The target is an AbrB/MazE/SpoVT family DNA-binding domain-containing protein from Chloroflexota.

Target sequence: MERAHQTISGDGLQIPLPLMQRYGLQPGAQVVLELGVEGIRVLPALAHRAKIESRALRHLLRHLGDAVTIEARQREDAWRVTVFASDSLRPIGELIYDLAGDFLEKPSTPLETMRRRAVEVMGDQ

Starting binder sequence: QALEELRAFNRLLRRADPEARQRAIEIIKRFARRNPLFGEEQLEQIEQFDRQDDDEKRLIIKIGFHAIANIIEFDPENAADARAALDELFAALR

Co-folded model of the target and the binder:
């Protein structure tokens, strides 16, 4: 564990660029701030994207197995994970996560709907 | 292209025997240790790999593939190393 001492200014918290670059963060890179009761964590946006994708793939495994592909896209207020059956370019639904990475059931396509669509896509081949 | 490559990977992964899966996870472990962009959840899953059933083992490898592929697409500084790791993964599963 490394520790660094920094001072908050009128422009907020500044992290020295050399320190950021040791963690693979270049100017222009995106980060996620996780705000909690114990403090603030700064995470690379790509690690956060990978977390979303992992959660989506685990959610799908129980109902659709491992024959699906996903594509995650961040929107202004949520993550949208589009789900594709097997080798099809035709989407069968989507899973929605809030920006923190928690699943939002109501806007998401129900798993049974995606299961039915996956069967239809495979049968149409 | 990234989606097409993911589909090709999925086909190889579904047919991979346990030895191929072990080769794949070792590649992912080596890359993850060098790359701070892997998240804590993924690192924990990777460390628990040997305790998991076959479905979970394939899932962990697939998740590793996604994380490395994201680096190729979105992190030019690390893209060459990530590309090499993906090429090794394809070779490990053939």
């Amino acid at each position: 564990m490394e520790r660094a001492h920094q001072t908050i200014s009128g422009d907020g918290l500044q992290i020295p660029l050399p320190l950021m670059q040791r963690y693979g963060l270049q100017p222009g890179a995106q980060v996620v701030l996780e705000l909690g009761v114990e403090g603030i964590r700064v995470l690379p946006a790509l690690a956060h994207r990978a977390k979303i994708e992992s959660r989506a793939l685990r959610h799908l495994l129980r109902h659709l197995g491992d024959a699906v592909t996903i594509e995650a896209r961040q929107r202004e207020d949520a993550w949208r994970v589009t789900v594709f059956a097997s080798d099809s370019l035709r989407p069968i639904g989507e899973l929605i996560y809030d920006l923190a990475g928690d699943f939002l059931e109501k806007p998401s396509t129900p798993l049974e709907t995606m299961r039915r669509r996956a069967v239809e896509v495979m049968g149409d081949q | 292209q990234a989606l097409e490559e993911l589909r090709a990977f999925n086909r190889l992964l579904r047919r991979a025997d346990p030895e191929a899966r072990q080769r794949a996870i070792e590649i992912i472990k080596r890359f993850a240790r060098r790359n701070p962009l892997f998240g804590e959840e993924q690192l924990e899953q990777i460390e628990q790999f040997d305790r998991q059933d076959d479905d979970e083992k394939r899932l962990i490898i697939k998740i590793g593939f996604h994380a490395i592929a994201n680096i190729i697409e979105f992190d030019p500084e690390n893209a060459a190393d990530a590309r090499a790791a993906l090429d090794e993964l394809f070779a490990a599963l053939r």

All structures are computed, and each effect comes from comparing predictions rather than from measurement.

Arg7→Phe is predicted to leave the binder holding the target more tightly. In the binder's first helix, arginine lies against target Asp87 and Leu89, whereas phenylalanine also reaches Thr69, Phe84 and Ser88, a partly nonpolar patch that plausibly suits an uncharged ring. Nearby, binder Asn10 gains a hydrogen bond to target Thr69. The mutant becomes the running best.

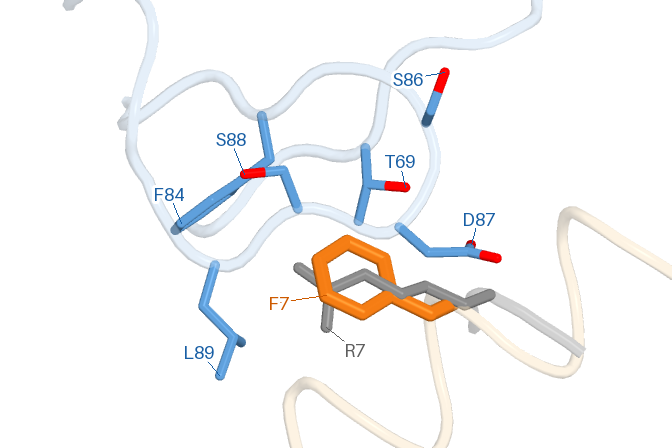
Arg7→Phe, with the old side chain gray, the new one orange, and target residues including Thr69, Phe84 and Leu89 blue. The close-ups each come from a single predicted structure, whose polar contacts are dashed; the text counts only contacts that most of the models share.

The binder is next changed by Leu3→Asn, and the predicted consequence is impaired binding. Leucine, near the start of the first helix, rests on target Phe84 and Leu89. The polar asparagine gives up these hydrophobic contacts and only grazes target Glu71, so Leu3 stays.

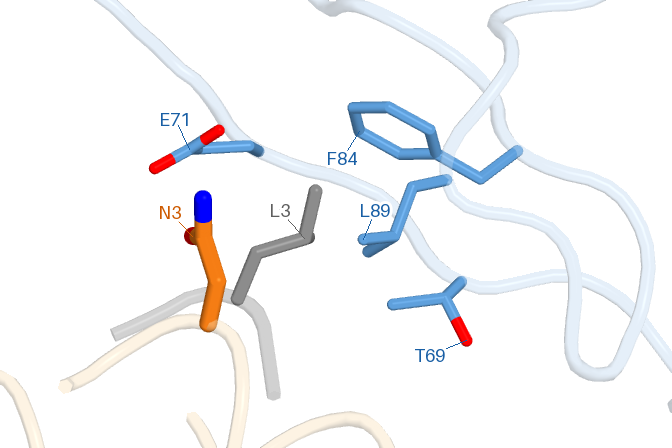
Leu3→Asn beside target Glu71, Phe84 and Leu89.

Relative to the running best, Leu3→Ala weakens the modelled association. Alanine is nonpolar but makes no lasting contact, which suggests that this position also needs enough length to reach target Phe84 and Leu89. The mutation is dropped.

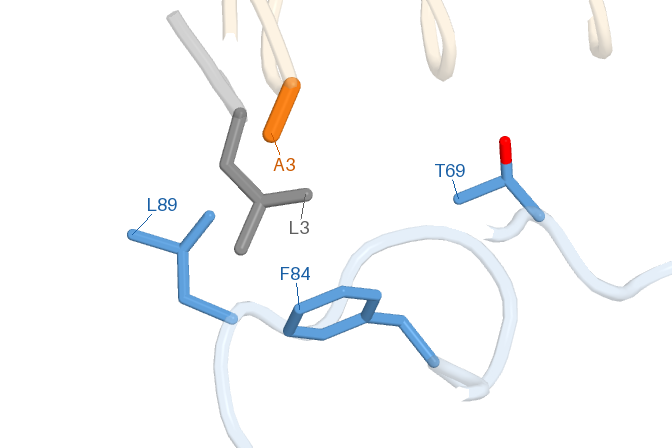
Leu3→Ala with target Thr69, Phe84 and Leu89.

The Glu73→Asp mutant is expected to keep roughly the affinity of the running best. Either acid, on the binder's fourth helix, forms a salt bridge with target Arg49, so the shorter side chain appears sufficient but offers no advantage. Glu73 is retained.

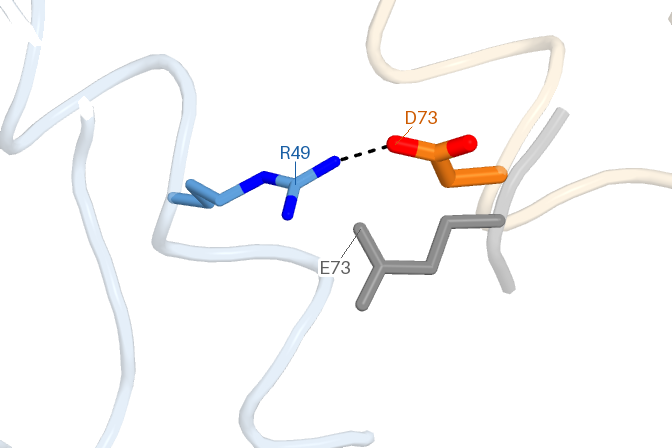
Glu73→Asp beside target Arg49.

The Leu3→Glu mutant looks like a step backward in the predictions and is set aside. Packing against target Phe84 and Leu89 gives way to a negative charge near target Glu71. Repulsion may compound the loss, and a new salt bridge from binder Arg14 to target Asp87 does not compensate.

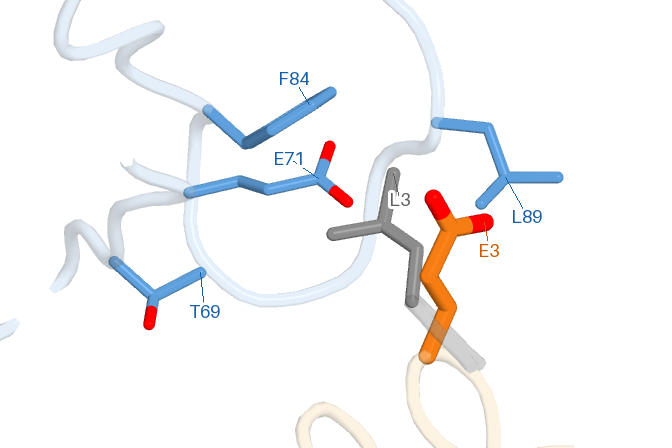
Leu3→Glu near target Glu71, Phe84 and Leu89.

Under Asn10→Arg, interaction with the target is predicted to be favoured. The first-helix asparagine hydrogen-bonds to target Thr69, while arginine instead lies along target Ala67 and Ser86 and forms a salt bridge with Asp87. A long, positive side chain seems well matched to this acidic loop, and Arg10 is carried forward.

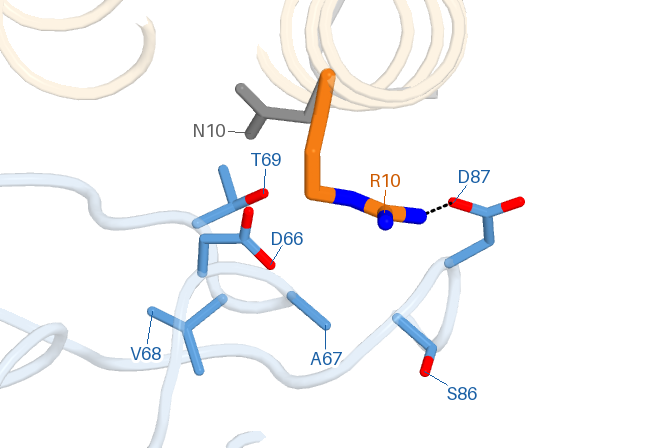
Asn10→Arg among target Ala67, Thr69, Ser86 and Asp87.

Leu3→Pro probably loosens binding, according to the prediction. Proline loses leucine's hold on target Phe84 and Leu89, and binder Phe7 also parts from Phe84. Binder Gln1 and Ala2 pick up contacts with target Glu71 and Phe84, respectively, but apparently cannot stand in for Leu3, which is kept.

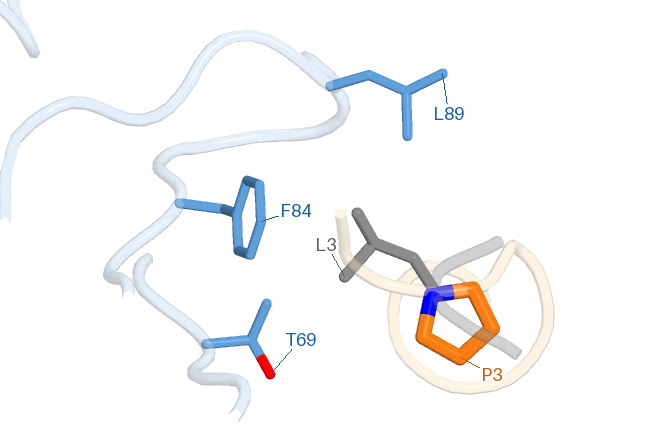
Leu3→Pro with target Thr69, Phe84 and Leu89.

When the binder is changed by Arg10→Ala + Gln45→Asp + His66→Trp, a large impairment of predicted binding follows. Ala10 loses arginine's contacts, including the salt bridge to target Asp87. In the third helix, Asp45 replaces a hydrogen bond to target Arg58 with a salt bridge. In the fourth, Trp66 trades packing on target Ile70 for a hydrogen bond to its backbone and contact with target Thr69. Losing Arg10 is a plausible cause, but no mutation is isolated, and all are discarded.

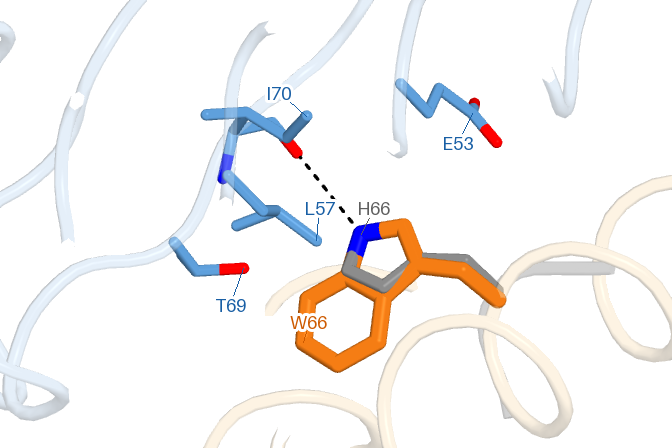
His66→Trp among target Glu53, Leu57, Thr69 and Ile70.

Compared with the running best, Phe74→Tyr scarcely alters the computed association. Both rings, on the fourth helix, sit against target Leu46 and Arg49. The hydroxyl adds hydrogen bonds to target Arg49 and Arg73, which perhaps only replace bonds to water. Phe74 remains.

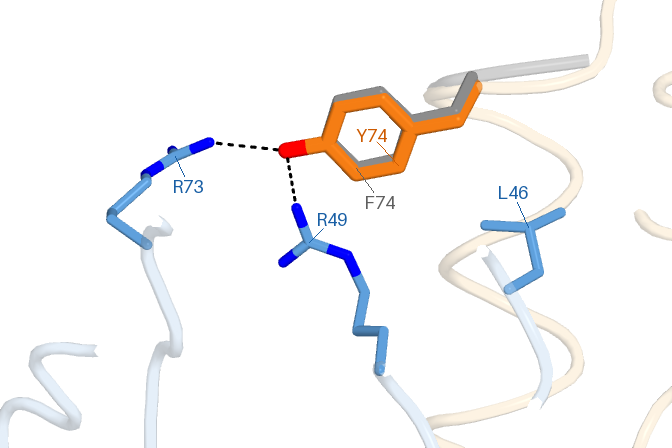
Phe74→Tyr beside target Leu46, Arg49 and Arg73.

The Phe7→Ala + Leu37→Asp + Asn70→Asp mutant is expected to lose affinity. Of the patch that phenylalanine covers, Ala7 touches only target Leu89. Asp37, in a binder loop, keeps the contact with target Leu46 but puts a charge against it. Asp70, in the fourth helix, loses hydrogen bonds to target Arg49 and Glu53 and sits near the latter's like charge. Any of these could contribute, and none is adopted.

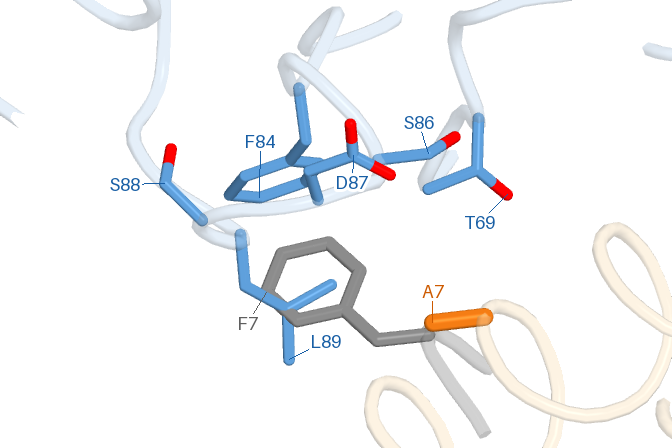
Phe7→Ala with target Thr69, Phe84, Asp87 and Leu89.

The Phe7→Met + Lys62→Arg + His66→Met mutant looks like an improvement in predicted binding. Met7 keeps the ring's partners except target Ser88. Arg62, on the fourth helix, rests on target Leu57 and hydrogen-bonds to the backbone of target Asp66 and Val68, just as lysine does. Met66 touches target Glu53 as well as Ile70, and binder Glu73 gains a salt bridge to target Arg73. These contacts single out no cause, and the mutations enter the running best together.

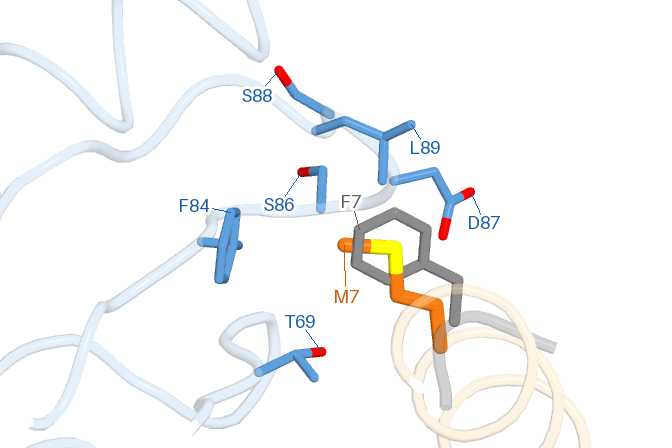
Phe7→Met with target Thr69, Phe84, Asp87 and Leu89.

Under Leu59→Phe, the modelled interaction is essentially unaffected. This fourth-helix leucine already meets Leu57, Arg58 and Leu61 on a target helix. The ring adds target Ser54, but binder Glu41 and Gln45 lose their polar bonds to target Arg55 and Arg58, so gains and losses may cancel. Leu59 stays.

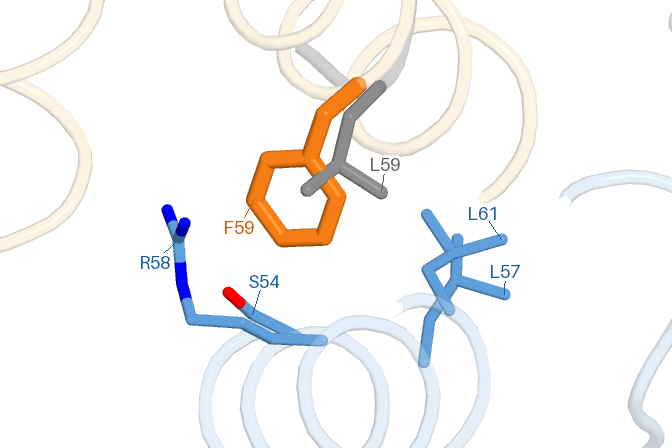
Leu59→Phe against target Ser54, Leu57, Arg58 and Leu61.

Glu4→Trp is predicted to leave binding about as tight as before. The first-helix glutamate only brushes target Leu89, and tryptophan finds no stable partner, so its bulk seems to go unused. It is not carried forward.

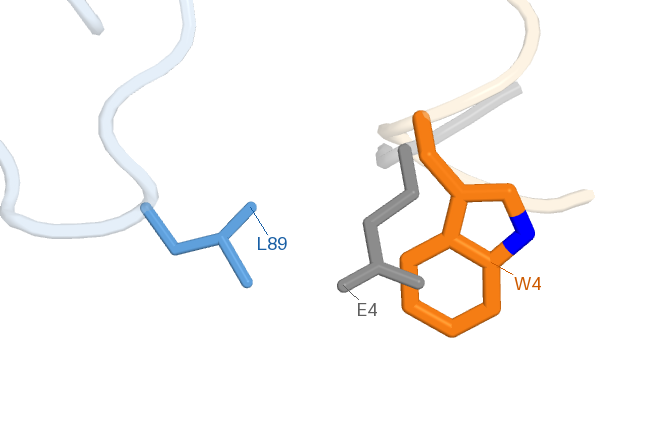
Glu4→Trp near target Leu89.

The binder is then changed by Met66→His, with no net effect on predicted binding. The restored histidine touches target Glu53 and Ile70, as methionine does. This reversion suggests that the earlier combined gain owes more to binder Met7, Arg62 or both, although Met66 remains in the running best.

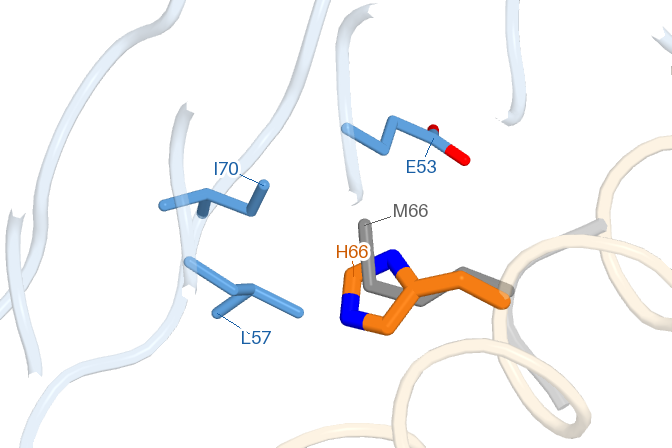
Met66→His among target Glu53, Leu57 and Ile70.

Relative to the running best, Met7→Tyr weakens the predicted association. Tyrosine hydrogen-bonds to the backbone of target Ser88 but abandons target Phe84 and Leu89, while binder Leu6, Arg10 and Arg11 also lose packing. Since phenylalanine is accommodated here, the hydroxyl is a likelier difficulty than the ring. Met7 is kept.

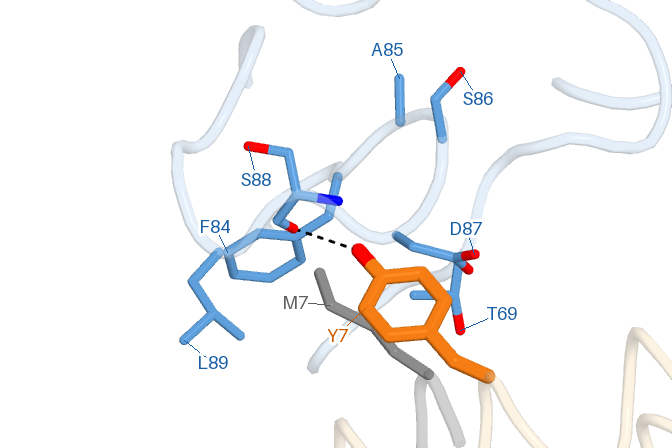
Met7→Tyr with target Thr69, Phe84, Ser88 and Leu89.

The Phe74→Tyr mutant, now made in the newer background, is expected to roughly match the affinity of the running best. Packing on target Leu46 and Arg49 persists, and the added hydrogen bonds to target Arg49 and Arg73 again bring no evident benefit. Phenylalanine stays.

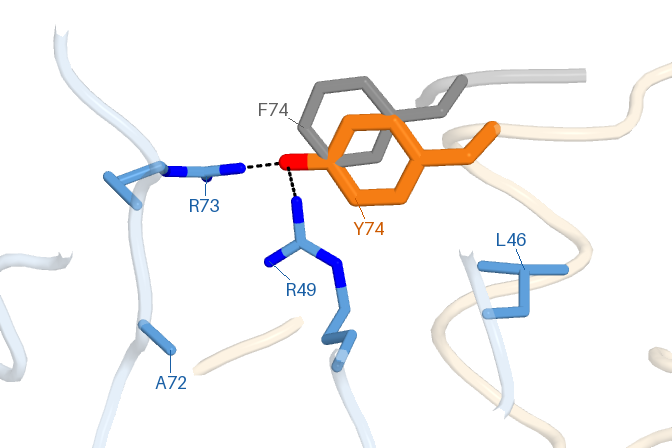
Phe74→Tyr near target Leu46, Arg49, Ala72 and Arg73.

The Glu41→Tyr + Arg62→Ala + Met66→Phe mutant looks like a large step backward in the predictions and is rejected. Tyr41, in the third helix, reduces a salt bridge with target Arg55 to simple packing. Ala62 loses target Leu57 and the backbone bonds to Asp66 and Val68, while Phe66 leaves target Ile70 for Ser54 and Leu57. The whole binder shifts, and its Leu3 comes away from target Thr69, Phe84 and Leu89. Arg62 may therefore be an anchor, although its removal is not tested alone.

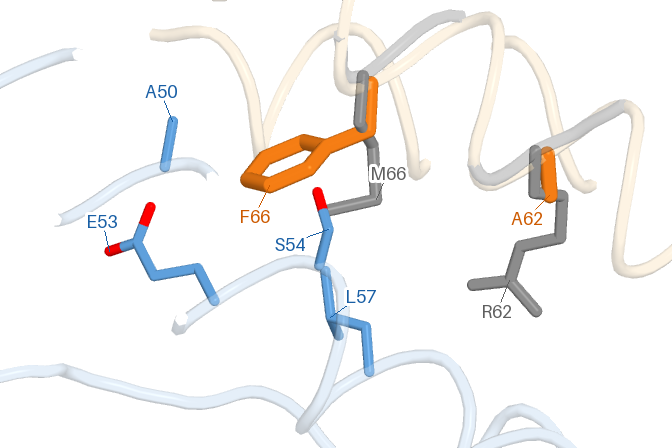
Met66→Phe + Arg62→Ala, with the old binder overlaid on the new pose, beside target Ala50, Glu53, Ser54 and Leu57.

Under Arg11→Asn, the computed interaction is little affected. This first-helix position exchanges a salt bridge with target Asp87 for a hydrogen bond. Binder Arg10 may compensate through new hydrogen bonds to target Thr69 and the backbone of Ala67 and Ser86. Arg11 is retained.

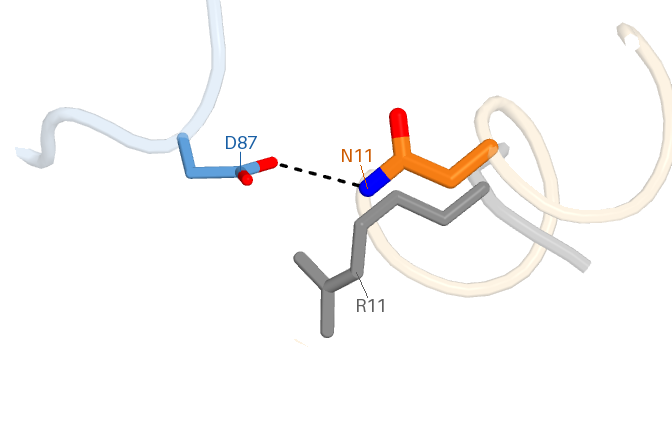
Arg11→Asn beside target Asp87.

Arg10→Tyr + Leu37→Arg + Gln45→Glu is predicted to leave the binder holding the target far less tightly. Tyr10 loses target Ala67 and the salt bridge to Asp87, while Arg37, like leucine, only skims the target. Glu45 turns a hydrogen bond with target Arg58 into a salt bridge and also bonds to target Ser54, but binder Leu3 and Leu6 lose target Thr69. A loosened first helix could explain the result, though the mutations cannot be separated. None is kept.

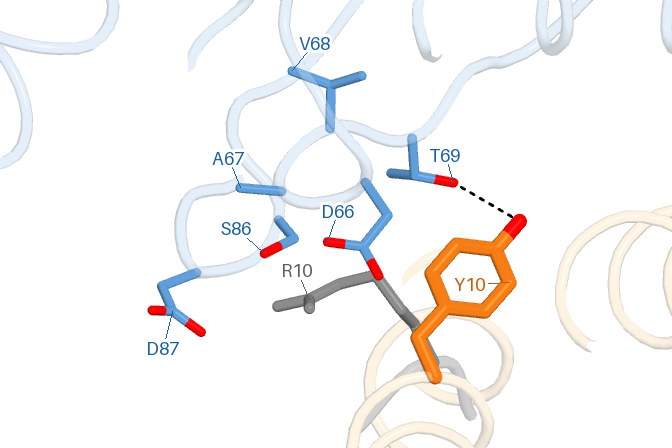
Arg10→Tyr among target Ala67, Thr69, Ser86 and Asp87.

The best design overall carries Arg7→Met + Asn10→Arg + Lys62→Arg + His66→Met. It is predicted to bind far better than the starting design, through a confidently modelled interface.

Final binder sequence: QALEELMAFRRLLRRADPEARQRAIEIIKRFARRNPLFGEEQLEQIEQFDRQDDDEKRLIIRIGFMAIANIIEFDPENAADARAALDELFAALR

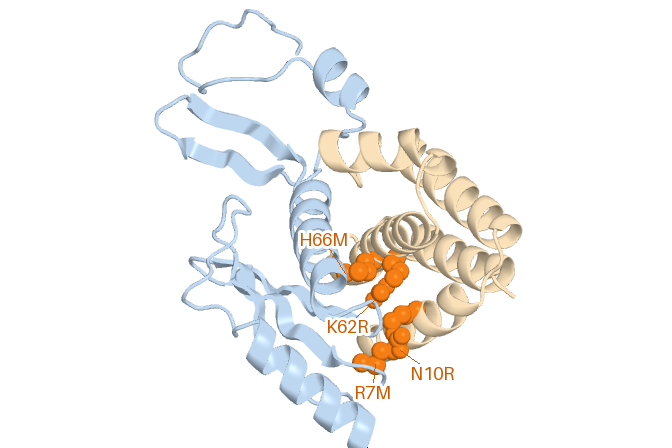
The final complex, with the target pale blue, the binder pale orange and side chains that differ from the start as orange spheres.

The predictions favour a binder that engages this target mainly through its first and fourth helices. On the first, nonpolar side chains cover target Thr69, Phe84 and Leu89: leucine at position 3, and methionine or phenylalanine at 7. Beside them, arginine at 10 pairs with target Asp87. On the fourth, a long, basic side chain at 62 reaches the backbone of target Asp66 and Val68, a hydrophobic one at 59 meets target Leu57 and Leu61, asparagine at 70 bonds to target Glu53, and an aromatic ring at 74 rests on target Leu46 and Arg49. The roles of 62 and 70 are inferred only from contacts and combined mutants.

The predictions disfavour small, polar or acidic residues and proline at binder position 3, and tyrosine at 7. They also warn against removing binder Arg10 while placing an acid at 45, changes that are only ever tested together. The alternatives tried singly at binder positions 4, 11, 59, 66, 73 and 74 are tolerated, but extra bulk or hydrogen bonds there bring no predicted gain.